The target was a putative ribosomal protein, YlxQ, from Bacillota; the sequence modelled may represent only one domain of it.

Target sequence: MIGLAIKAGAAATGTAGCITKIKNNRIMLVFMADDCSKNTREKILSAVKNKNIEISEMFSKEQLGSIIGKEEISVIGISDKNFAKGISDKITEEN

The site combined three kinds of structure. Helices supplied R41, L45, V48, A84, K85, S88, D89, I91 and T92, strands supplied M28, L29, M32, E54, I55 and S56, and loops supplied D34, N50, K51, I53, E57, M58 and N95. It was therefore a mixed surface, with greasy patches bordered by both acidic and basic side chains.

The binder was a nanobody, a single antibody domain that usually meets its target through three loops, CDR1 to CDR3. Its residues are numbered sequentially along the chain shown.

Starting nanobody: DVQLQASGGGSVQAGGSLRLSCVASQNIRLMLYVGWYRQVPGSQRERVALIVIQNLRYAGSVEGRFTISRDNAKNSIYLQMNNLKPEDSAVYYCRARSRRDYWGQGTQVTVSS

Predicted starting complex, target first:
Amino acid sequence: MIGLAIKAGAAATGTAGCITKIKNNRIMLVFMADDCSKNTREKILSAVKNKNIEISEMFSKEQLGSIIGKEEISVIGISDKNFAKGISDKITEEN
Amino acid sequence: DVQLQASGGGSVQAGGSLRLSCVASQNIRLMLYVGWYRQVPGSQRERVALIVIQNLRYAGSVEGRFTISRDNAKNSIYLQMNNLKPEDSAVYYCRARSRRDYWGQGTQVTVSS
């Protein structure tokens, strides 16, 4: 589901790209790697502060990277409500 | 490591209400999946109510009577239980999940006729 959002242009990847879209109210859901740097973590948490954006540490950098064909990445943001809903449904089904 | 502490259980007559609370030792906002489960002795633990991302889900037997909520500022998950029935009697467990799965120790709810 996350890979499909990226192919559809409904996702942002990387810390700077995600922060820009978070500030422009373009992100509905953030995946922040649980092993990202303290600096990255602080930047993302600051950017989502007082915003209605869901944030998750469900994945490692390596897991997020594999979704986009990279070795690792610290942040992926979902910019479409329908993809965010689909991801929620998948998490619910797998639990 | 995250610790979950459930409270708010007790004894109530049928038709009554209880509000369960679950306090997390760390940031609950980072937990995509939070929920309440219940178990009667000799049965499997069953899913009662969930919040996954922004989506709420309820077991059919409690829909319309129970409301799950979360307060990220207080690191808390709640279950408001209205119009309680004897079949709602169980130990209620809160759950929060990220890459690791965390469970509260349970709180007993007893509903008498």

Every structure and every outcome described here was computed, and none was measured in an experiment. The starting nanobody had no reliably modelled placement on the target, so its own contacts could not be described. Each mutant was compared with the current lead, which at first was this starting sequence.

### Mutant 1: R to K at position 29, L to I at position 50, V to P at position 52

This mutant ranked lower than the starting nanobody, which remained the current lead. R29 lies in CDR1, and L50 and V52 lie in CDR2. The first mutation kept the positive charge, the second kept a greasy side chain of similar size, and the third introduced the rigid ring of proline. Neither sequence gave a dependable placement, so no contact explained the fall. The proline was perhaps the most disruptive of the three, but the mutations were never separated.

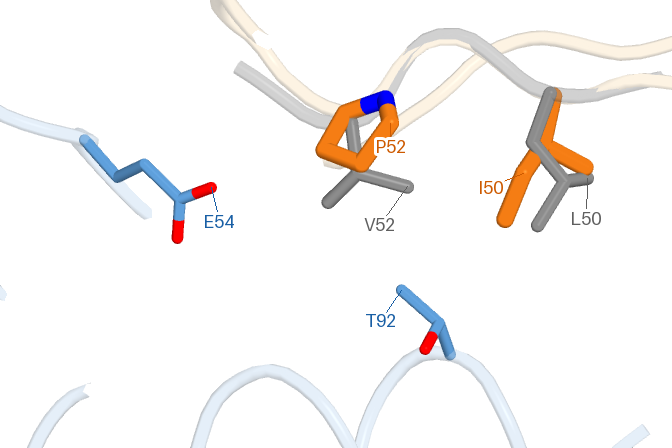
V to P at position 52 and L to I at position 50, near target residues E54 and T92, with the old side chain in gray, the new one in orange and the target's residues in blue. Here and below, any dashes link polar atoms that lie close in one sampled model; the discussion ignores those that don't recur across predictions.

### Mutant 2: I to A at position 53, S to Y at position 98

Predicted affinity fell, and the lead was unchanged. I53, in CDR2, lost most of its greasy bulk on becoming alanine, while S98, in CDR3, exchanged a small polar side chain for a large aromatic one. The binding mode remained uncertain before and after. Lost bulk at position 53 or crowding at position 98 could each account for the result, and the model did not distinguish between them.

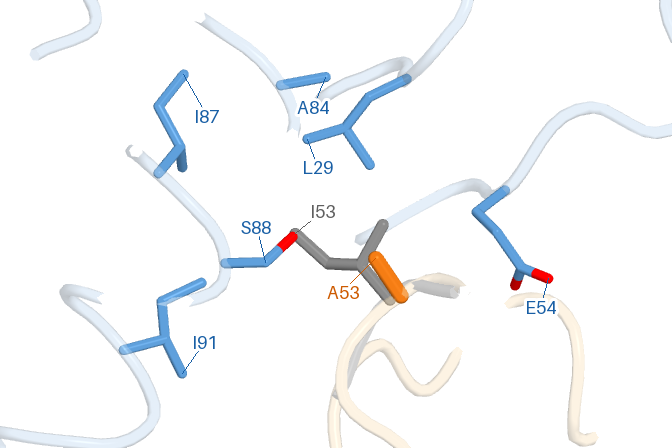
I to A at position 53, shown with target residues L29, E54, A84, I87, S88 and I91.

### Mutant 3: R to K at position 29, L to F at position 32

The pair was a poorer predicted binder than the lead, and neither mutation was kept. Both positions belong to CDR1. Lysine again preserved the charge at position 29, whereas phenylalanine replaced the aliphatic L32 with a wider, flat aromatic ring. No trustworthy contacts were available for either version. One possible reading is that the ring was too large for its surroundings, although the lysine may have contributed as well.

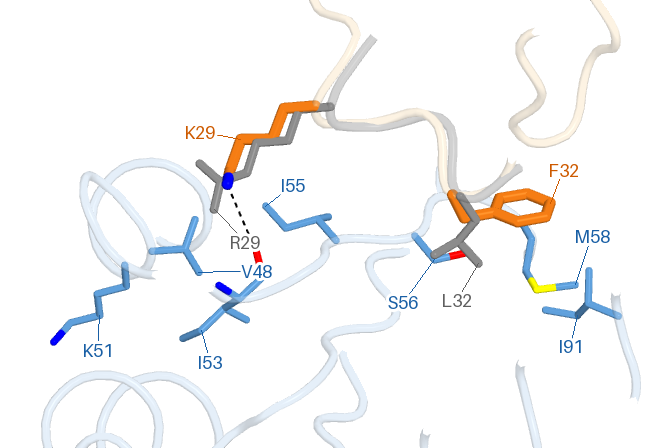
L to F at position 32 and R to K at position 29, shown with target residues V48, K51, I53, I55, S56, M58 and I91.

### Mutant 4: V to S at position 52, N to Y at position 55

These two CDR2 mutations were predicted to weaken binding, so the starting nanobody still led. Serine made position 52 smaller and polar. Tyrosine made position 55 much larger and aromatic, while keeping some polarity. The pose was again too uncertain to assign contacts. The loss of a greasy side chain at position 52 may have mattered, but the bulk added at position 55 was an equally plausible cause.

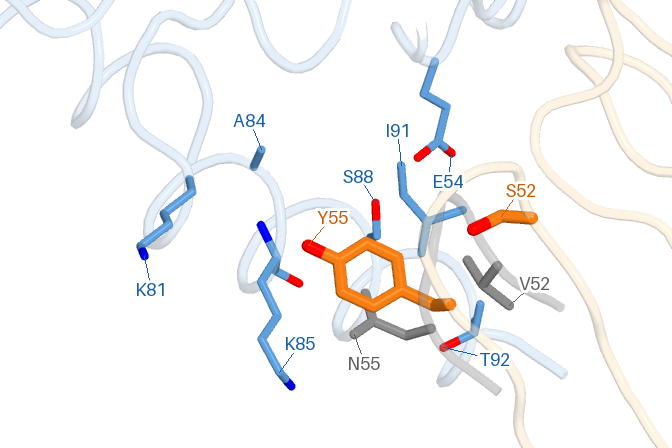
N to Y at position 55 and V to S at position 52, shown with target residues E54, K81, A84, K85, S88, I91 and T92.

### Mutant 5: I to L at position 53, R to F at position 97

The mutant ranked lower, and the lead stood. At position 53 in CDR2 the change was mild, one aliphatic side chain for another of the same size. At position 97 in CDR3 it was drastic, with a positive charge giving way to an aromatic ring. With no settled interface in either model, contacts offered no explanation. The lost charge was the larger chemical change and so perhaps the likelier cause.

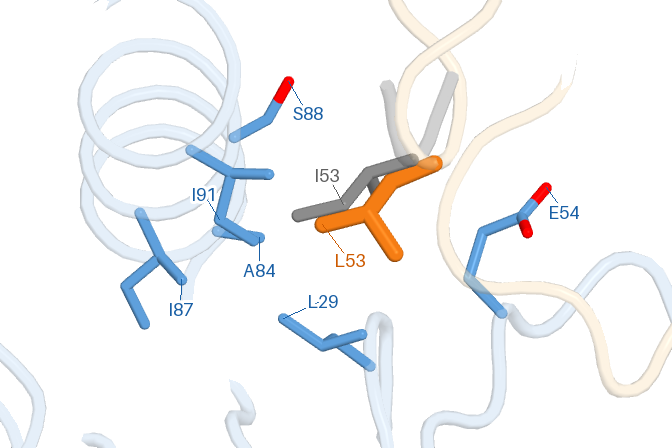
I to L at position 53, shown with target residues L29, E54, A84, I87, S88 and I91.

### Mutant 6: L to A at position 30, R to E at position 57

This combination was expected to hurt binding, and it was set aside. L30, in CDR1, was cut back to a small methyl group, and R57, in CDR2, had its charge reversed from positive to negative. The model could not place either version securely. The site contains several acidic residues, so a new negative charge might have been repelled, but the shortened side chain at position 30 could also have been responsible.

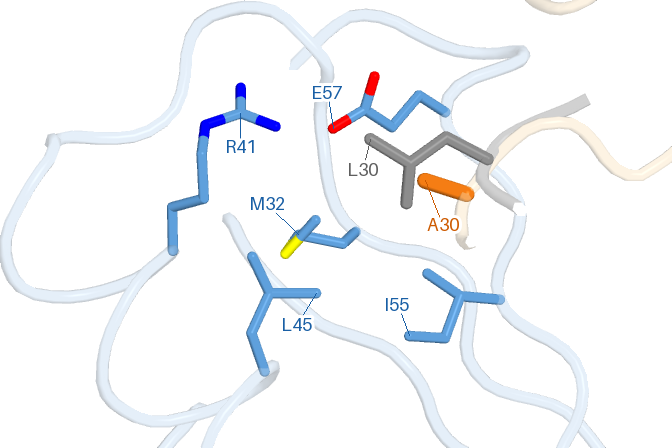
L to A at position 30, shown with target residues M32, R41, L45, I55 and E57.

### Mutant 7: Y to N at position 33, V to T at position 52, S to T at position 98

Predicted affinity fell once more, leaving the lead as it was. Asparagine removed the aromatic ring from position 33 in CDR1, threonine made position 52 more polar at nearly the same size, and S98 gained a methyl group. No contact could be assigned with confidence. The first two mutations both reduced greasy character, which may have been unfavorable, but three changes together left the cause open.

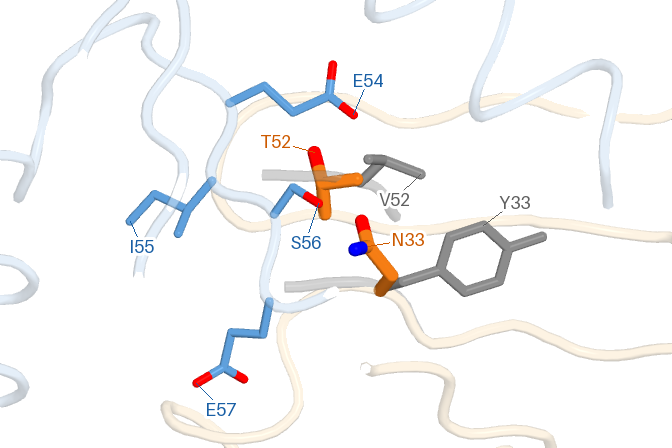
V to T at position 52 and Y to N at position 33, shown with target residues E54, I55, S56 and E57.

### Mutant 8: Y to L at position 33, V to L at position 52

This mutant ranked about level with the starting nanobody, which was retained. Here, though, the model did show contacts: L33 lay against the target's N95, and L52 rested on its S88, I91 and T92. Leucine at position 52 was a slightly larger greasy side chain, which suited I91 in particular. Why these contacts brought no predicted gain was not apparent from the interface.

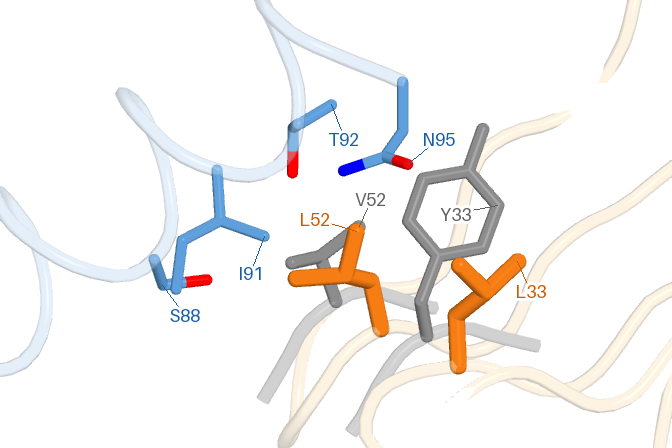
V to L at position 52 and Y to L at position 33, shown with target residues S88, I91, T92 and N95.

### Mutant 9: L to F at position 30, N to I at position 55

The mutant was a better predicted binder than the starting nanobody and became the current lead, carrying both mutations forward. In CDR1, F30 packed against the target's L45, I55 and E57. In CDR2, I55 of the binder packed against the target's K85. The starting residues had no defined contacts for comparison. Both mutations added greasy surface, which probably favored burial at this site, but their separate shares were unknown.

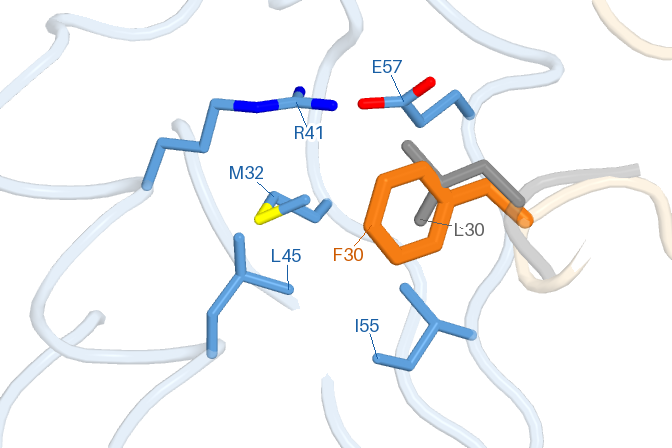
L to F at position 30, shown with target residues M32, R41, L45, I55 and E57.

### Mutant 10: I to P at position 53, R to K at position 99

Predicted affinity rose again, and this mutant replaced the lead. I53 had packed on the target's L29, I87 and S88; P53 kept only the contact with L29, while its backbone hydrogen-bonded to S88. In CDR3, K99 preserved the salt bridge of R99 to D34 and its packing on M58. Elsewhere, R29 gained contacts with V48 and K49, while R47, V52 and Q54 each lost a hydrogen bond. Retaining the positive charge opposite D34 probably kept K99 acceptable, but the source of the gain was not isolated.

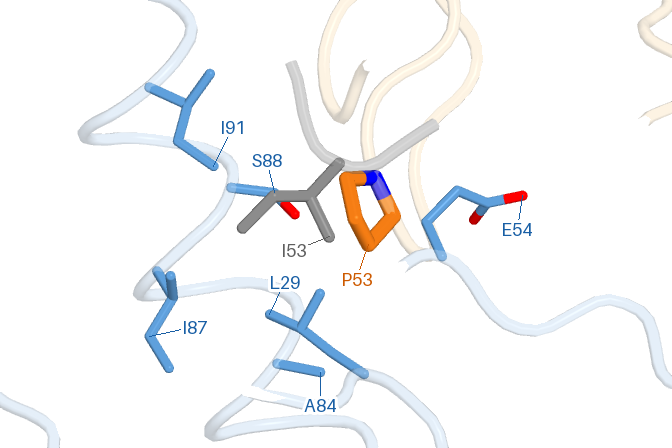
I to P at position 53, shown with target residues L29, E54, A84, I87, S88 and I91.

### Mutant 11: R to A at position 29, R to L at position 95

This mutant ranked far lower than the current lead, and neither mutation was carried forward. In the lead, the side chain of R29 hydrogen-bonded to the backbone of the target's V48, K49, K51 and I53 and packed on V48 and I55, and its own backbone bonded to that of I55. R95, in CDR3, made only slight contact with the target's N95. The mutant had no secure placement. Alanine was too small and nonpolar to replace the arginine's contacts, a likely but unisolated cause.

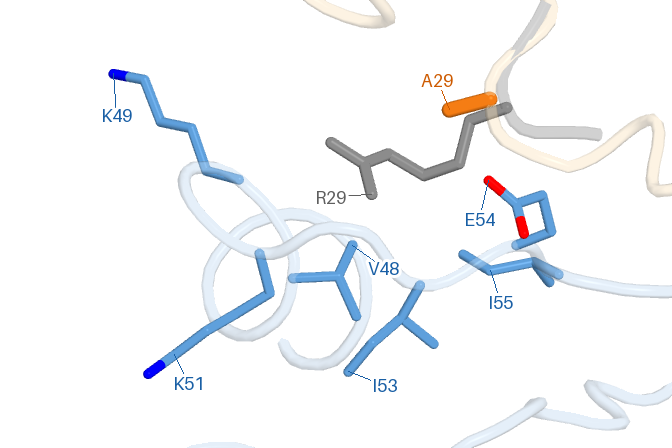
R to A at position 29, shown with target residues V48, K49, K51, I53, E54 and I55.

### Mutant 12: L to G at position 32, Y to G at position 33

The double glycine mutant was predicted to weaken binding greatly, and the lead stayed in place. Before the change, L32 packed on the target's L29, E54, S56 and I91, while Y33 packed on I91 and hydrogen-bonded to N95. Glycine has no side chain with which to make such contacts, and the modelled interface was no longer dependable. Loss of greasy packing around I91 was the simplest explanation, shared between the two positions.

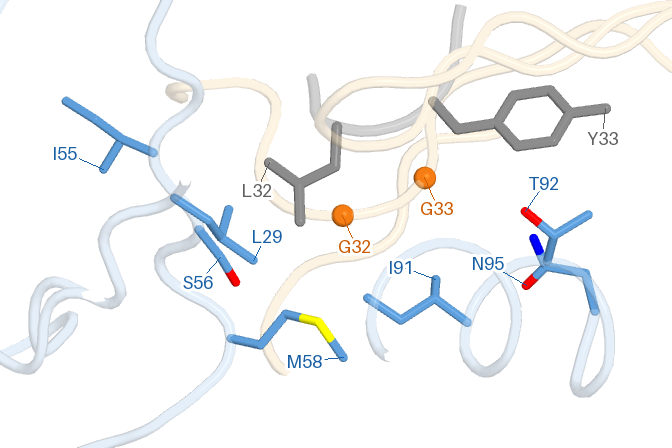
L to G at position 32 and Y to G at position 33, shown with target residues L29, I55, S56, M58, I91, T92 and N95.

### Mutant 13: F to M at position 30, R to Q at position 97

Predicted affinity dropped sharply, so both original residues were retained. F30 had packed on the target's M32, R41, L45, I55 and E57, and the side chain of R97 had hydrogen-bonded to the backbone of I91. Methionine is greasy but not aromatic, and glutamine is polar but uncharged. No confident set of contacts survived in the mutant. The loss of the ring, of the charge or of both may have been responsible.

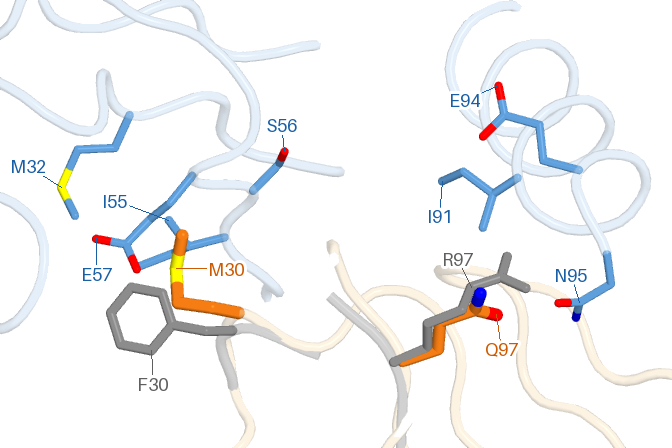
F to M at position 30 and R to Q at position 97, shown with target residues M32, I55, S56, E57, I91, E94 and N95.

### Mutant 14: R to L at position 29, I to H at position 55

This was a much poorer predicted binder than the lead, which did not change. R29 still held its hydrogen bonds to the backbone around V48 to I53, and the binder's I55 packed on the target's K85 and S88. Leucine could not form the arginine's side-chain hydrogen bonds, and histidine put a polar ring where an aliphatic group had been. The mutant's placement was unreliable, and the damage could not be assigned to one position.

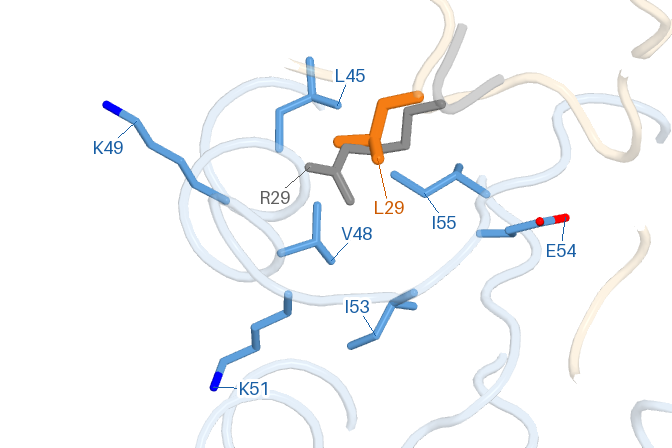
R to L at position 29, shown with target residues L45, V48, K49, K51, I53, E54 and I55.

### Mutant 15: Y to L at position 33, R to T at position 97, S to G at position 98

The triple mutant ranked far below the lead and was not adopted. Y33 had packed on I91 and hydrogen-bonded to N95, R97 had hydrogen-bonded to the backbone of I91, and S98 had made no lasting contact with the target. Leucine could keep greasy contact but not the hydrogen bond to N95, and threonine was shorter than arginine and uncharged. The interface was no longer confidently modelled, and the three effects remained entangled.

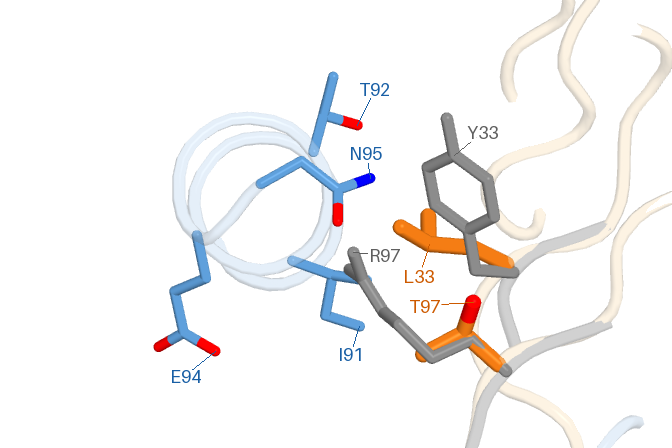
Y to L at position 33 and R to T at position 97, shown with target residues I91, T92, E94 and N95.

### Mutant 16: R to V at position 29, Y to L at position 33, S to G at position 98

This mutant was predicted to strengthen binding and became the new lead. V29 gave up the arginine's side-chain hydrogen bonds but kept the backbone pairing and the packing with the target's I55. L33 still packed on I91 without the bond to N95, and G98 only grazed M58. K99 gained packing on E57, while F30 lost M32. Valine's greasy side chain probably suited I55. The previous mutant shared the changes at positions 33 and 98, so that pair alone did not dictate failure; its threonine at position 97 became the more suspect change.

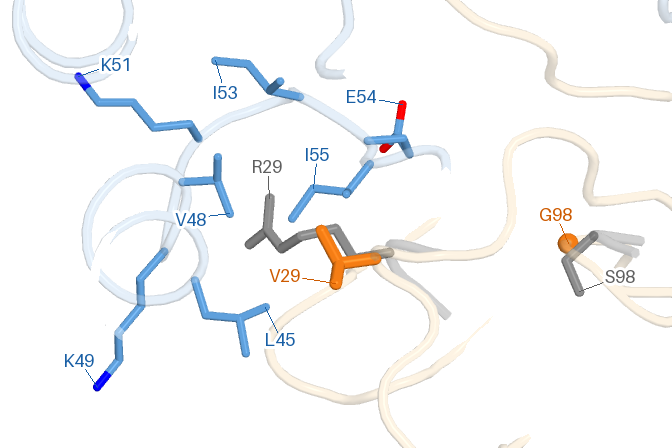
R to V at position 29 and S to G at position 98, shown with target residues L45, V48, K49, K51, I53, E54 and I55.

### The best design and what the target favored

Mutant 16 was the best design overall and ranked far higher than the starting nanobody, with a confidently modelled interface.

Final nanobody: DVQLQASGGGSVQAGGSLRLSCVASQNIVFMLLVGWYRQVPGSQRERVALIVPQILRYAGSVEGRFTISRDNAKNSIYLQMNNLKPEDSAVYYCRARGKRDYWGQGTQVTVSS

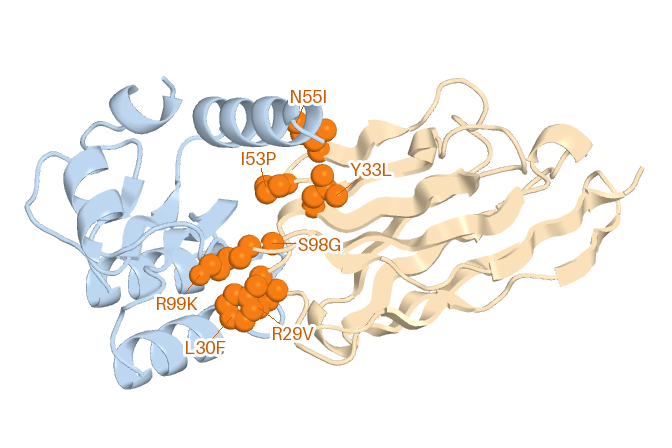
The whole final complex, with the target in pale blue, the binder in pale orange and the side chains that differ from the start as orange spheres.

The predictions favored a greasy CDR1. Phenylalanine at position 30 packed on R41, L45, I55 and E57 of the target, and the mutants with alanine or methionine there ranked lower. Leucine at positions 32 and 33 met I91; glycine at both was strongly disfavored. At position 29, valine appeared in the best design, while lysine, alanine and leucine appeared only in poorer mutants, always beside other changes.

In CDR2, the predictions favored aliphatic side chains at positions 50, 52 and 55, facing T92, S88 with I91, and K85 with S88, respectively. Polar replacements at position 52 and tyrosine or histidine at position 55 accompanied losses. Proline at position 53 accompanied a gain, unlike alanine or leucine.

Positive charge was favored opposite the target's acids: R57 paired with D89, K99 with D34, and the framework residue R70 with E54, which N72 also hydrogen-bonded. Reversing the charge at position 57 accompanied a loss. Arginine at position 97 was best left alone, since phenylalanine, glutamine and threonine all appeared in poorer mutants, although it made no listed contact in the final model. Position 98 tolerated glycine in the best design, whereas tyrosine and threonine accompanied losses.

In short, the predictions favored a greasy centre with basic residues at its acidic edges, and disfavored stripping side chains from CDR1. Because every mutant combined changes, these preferences remain provisional for each single position.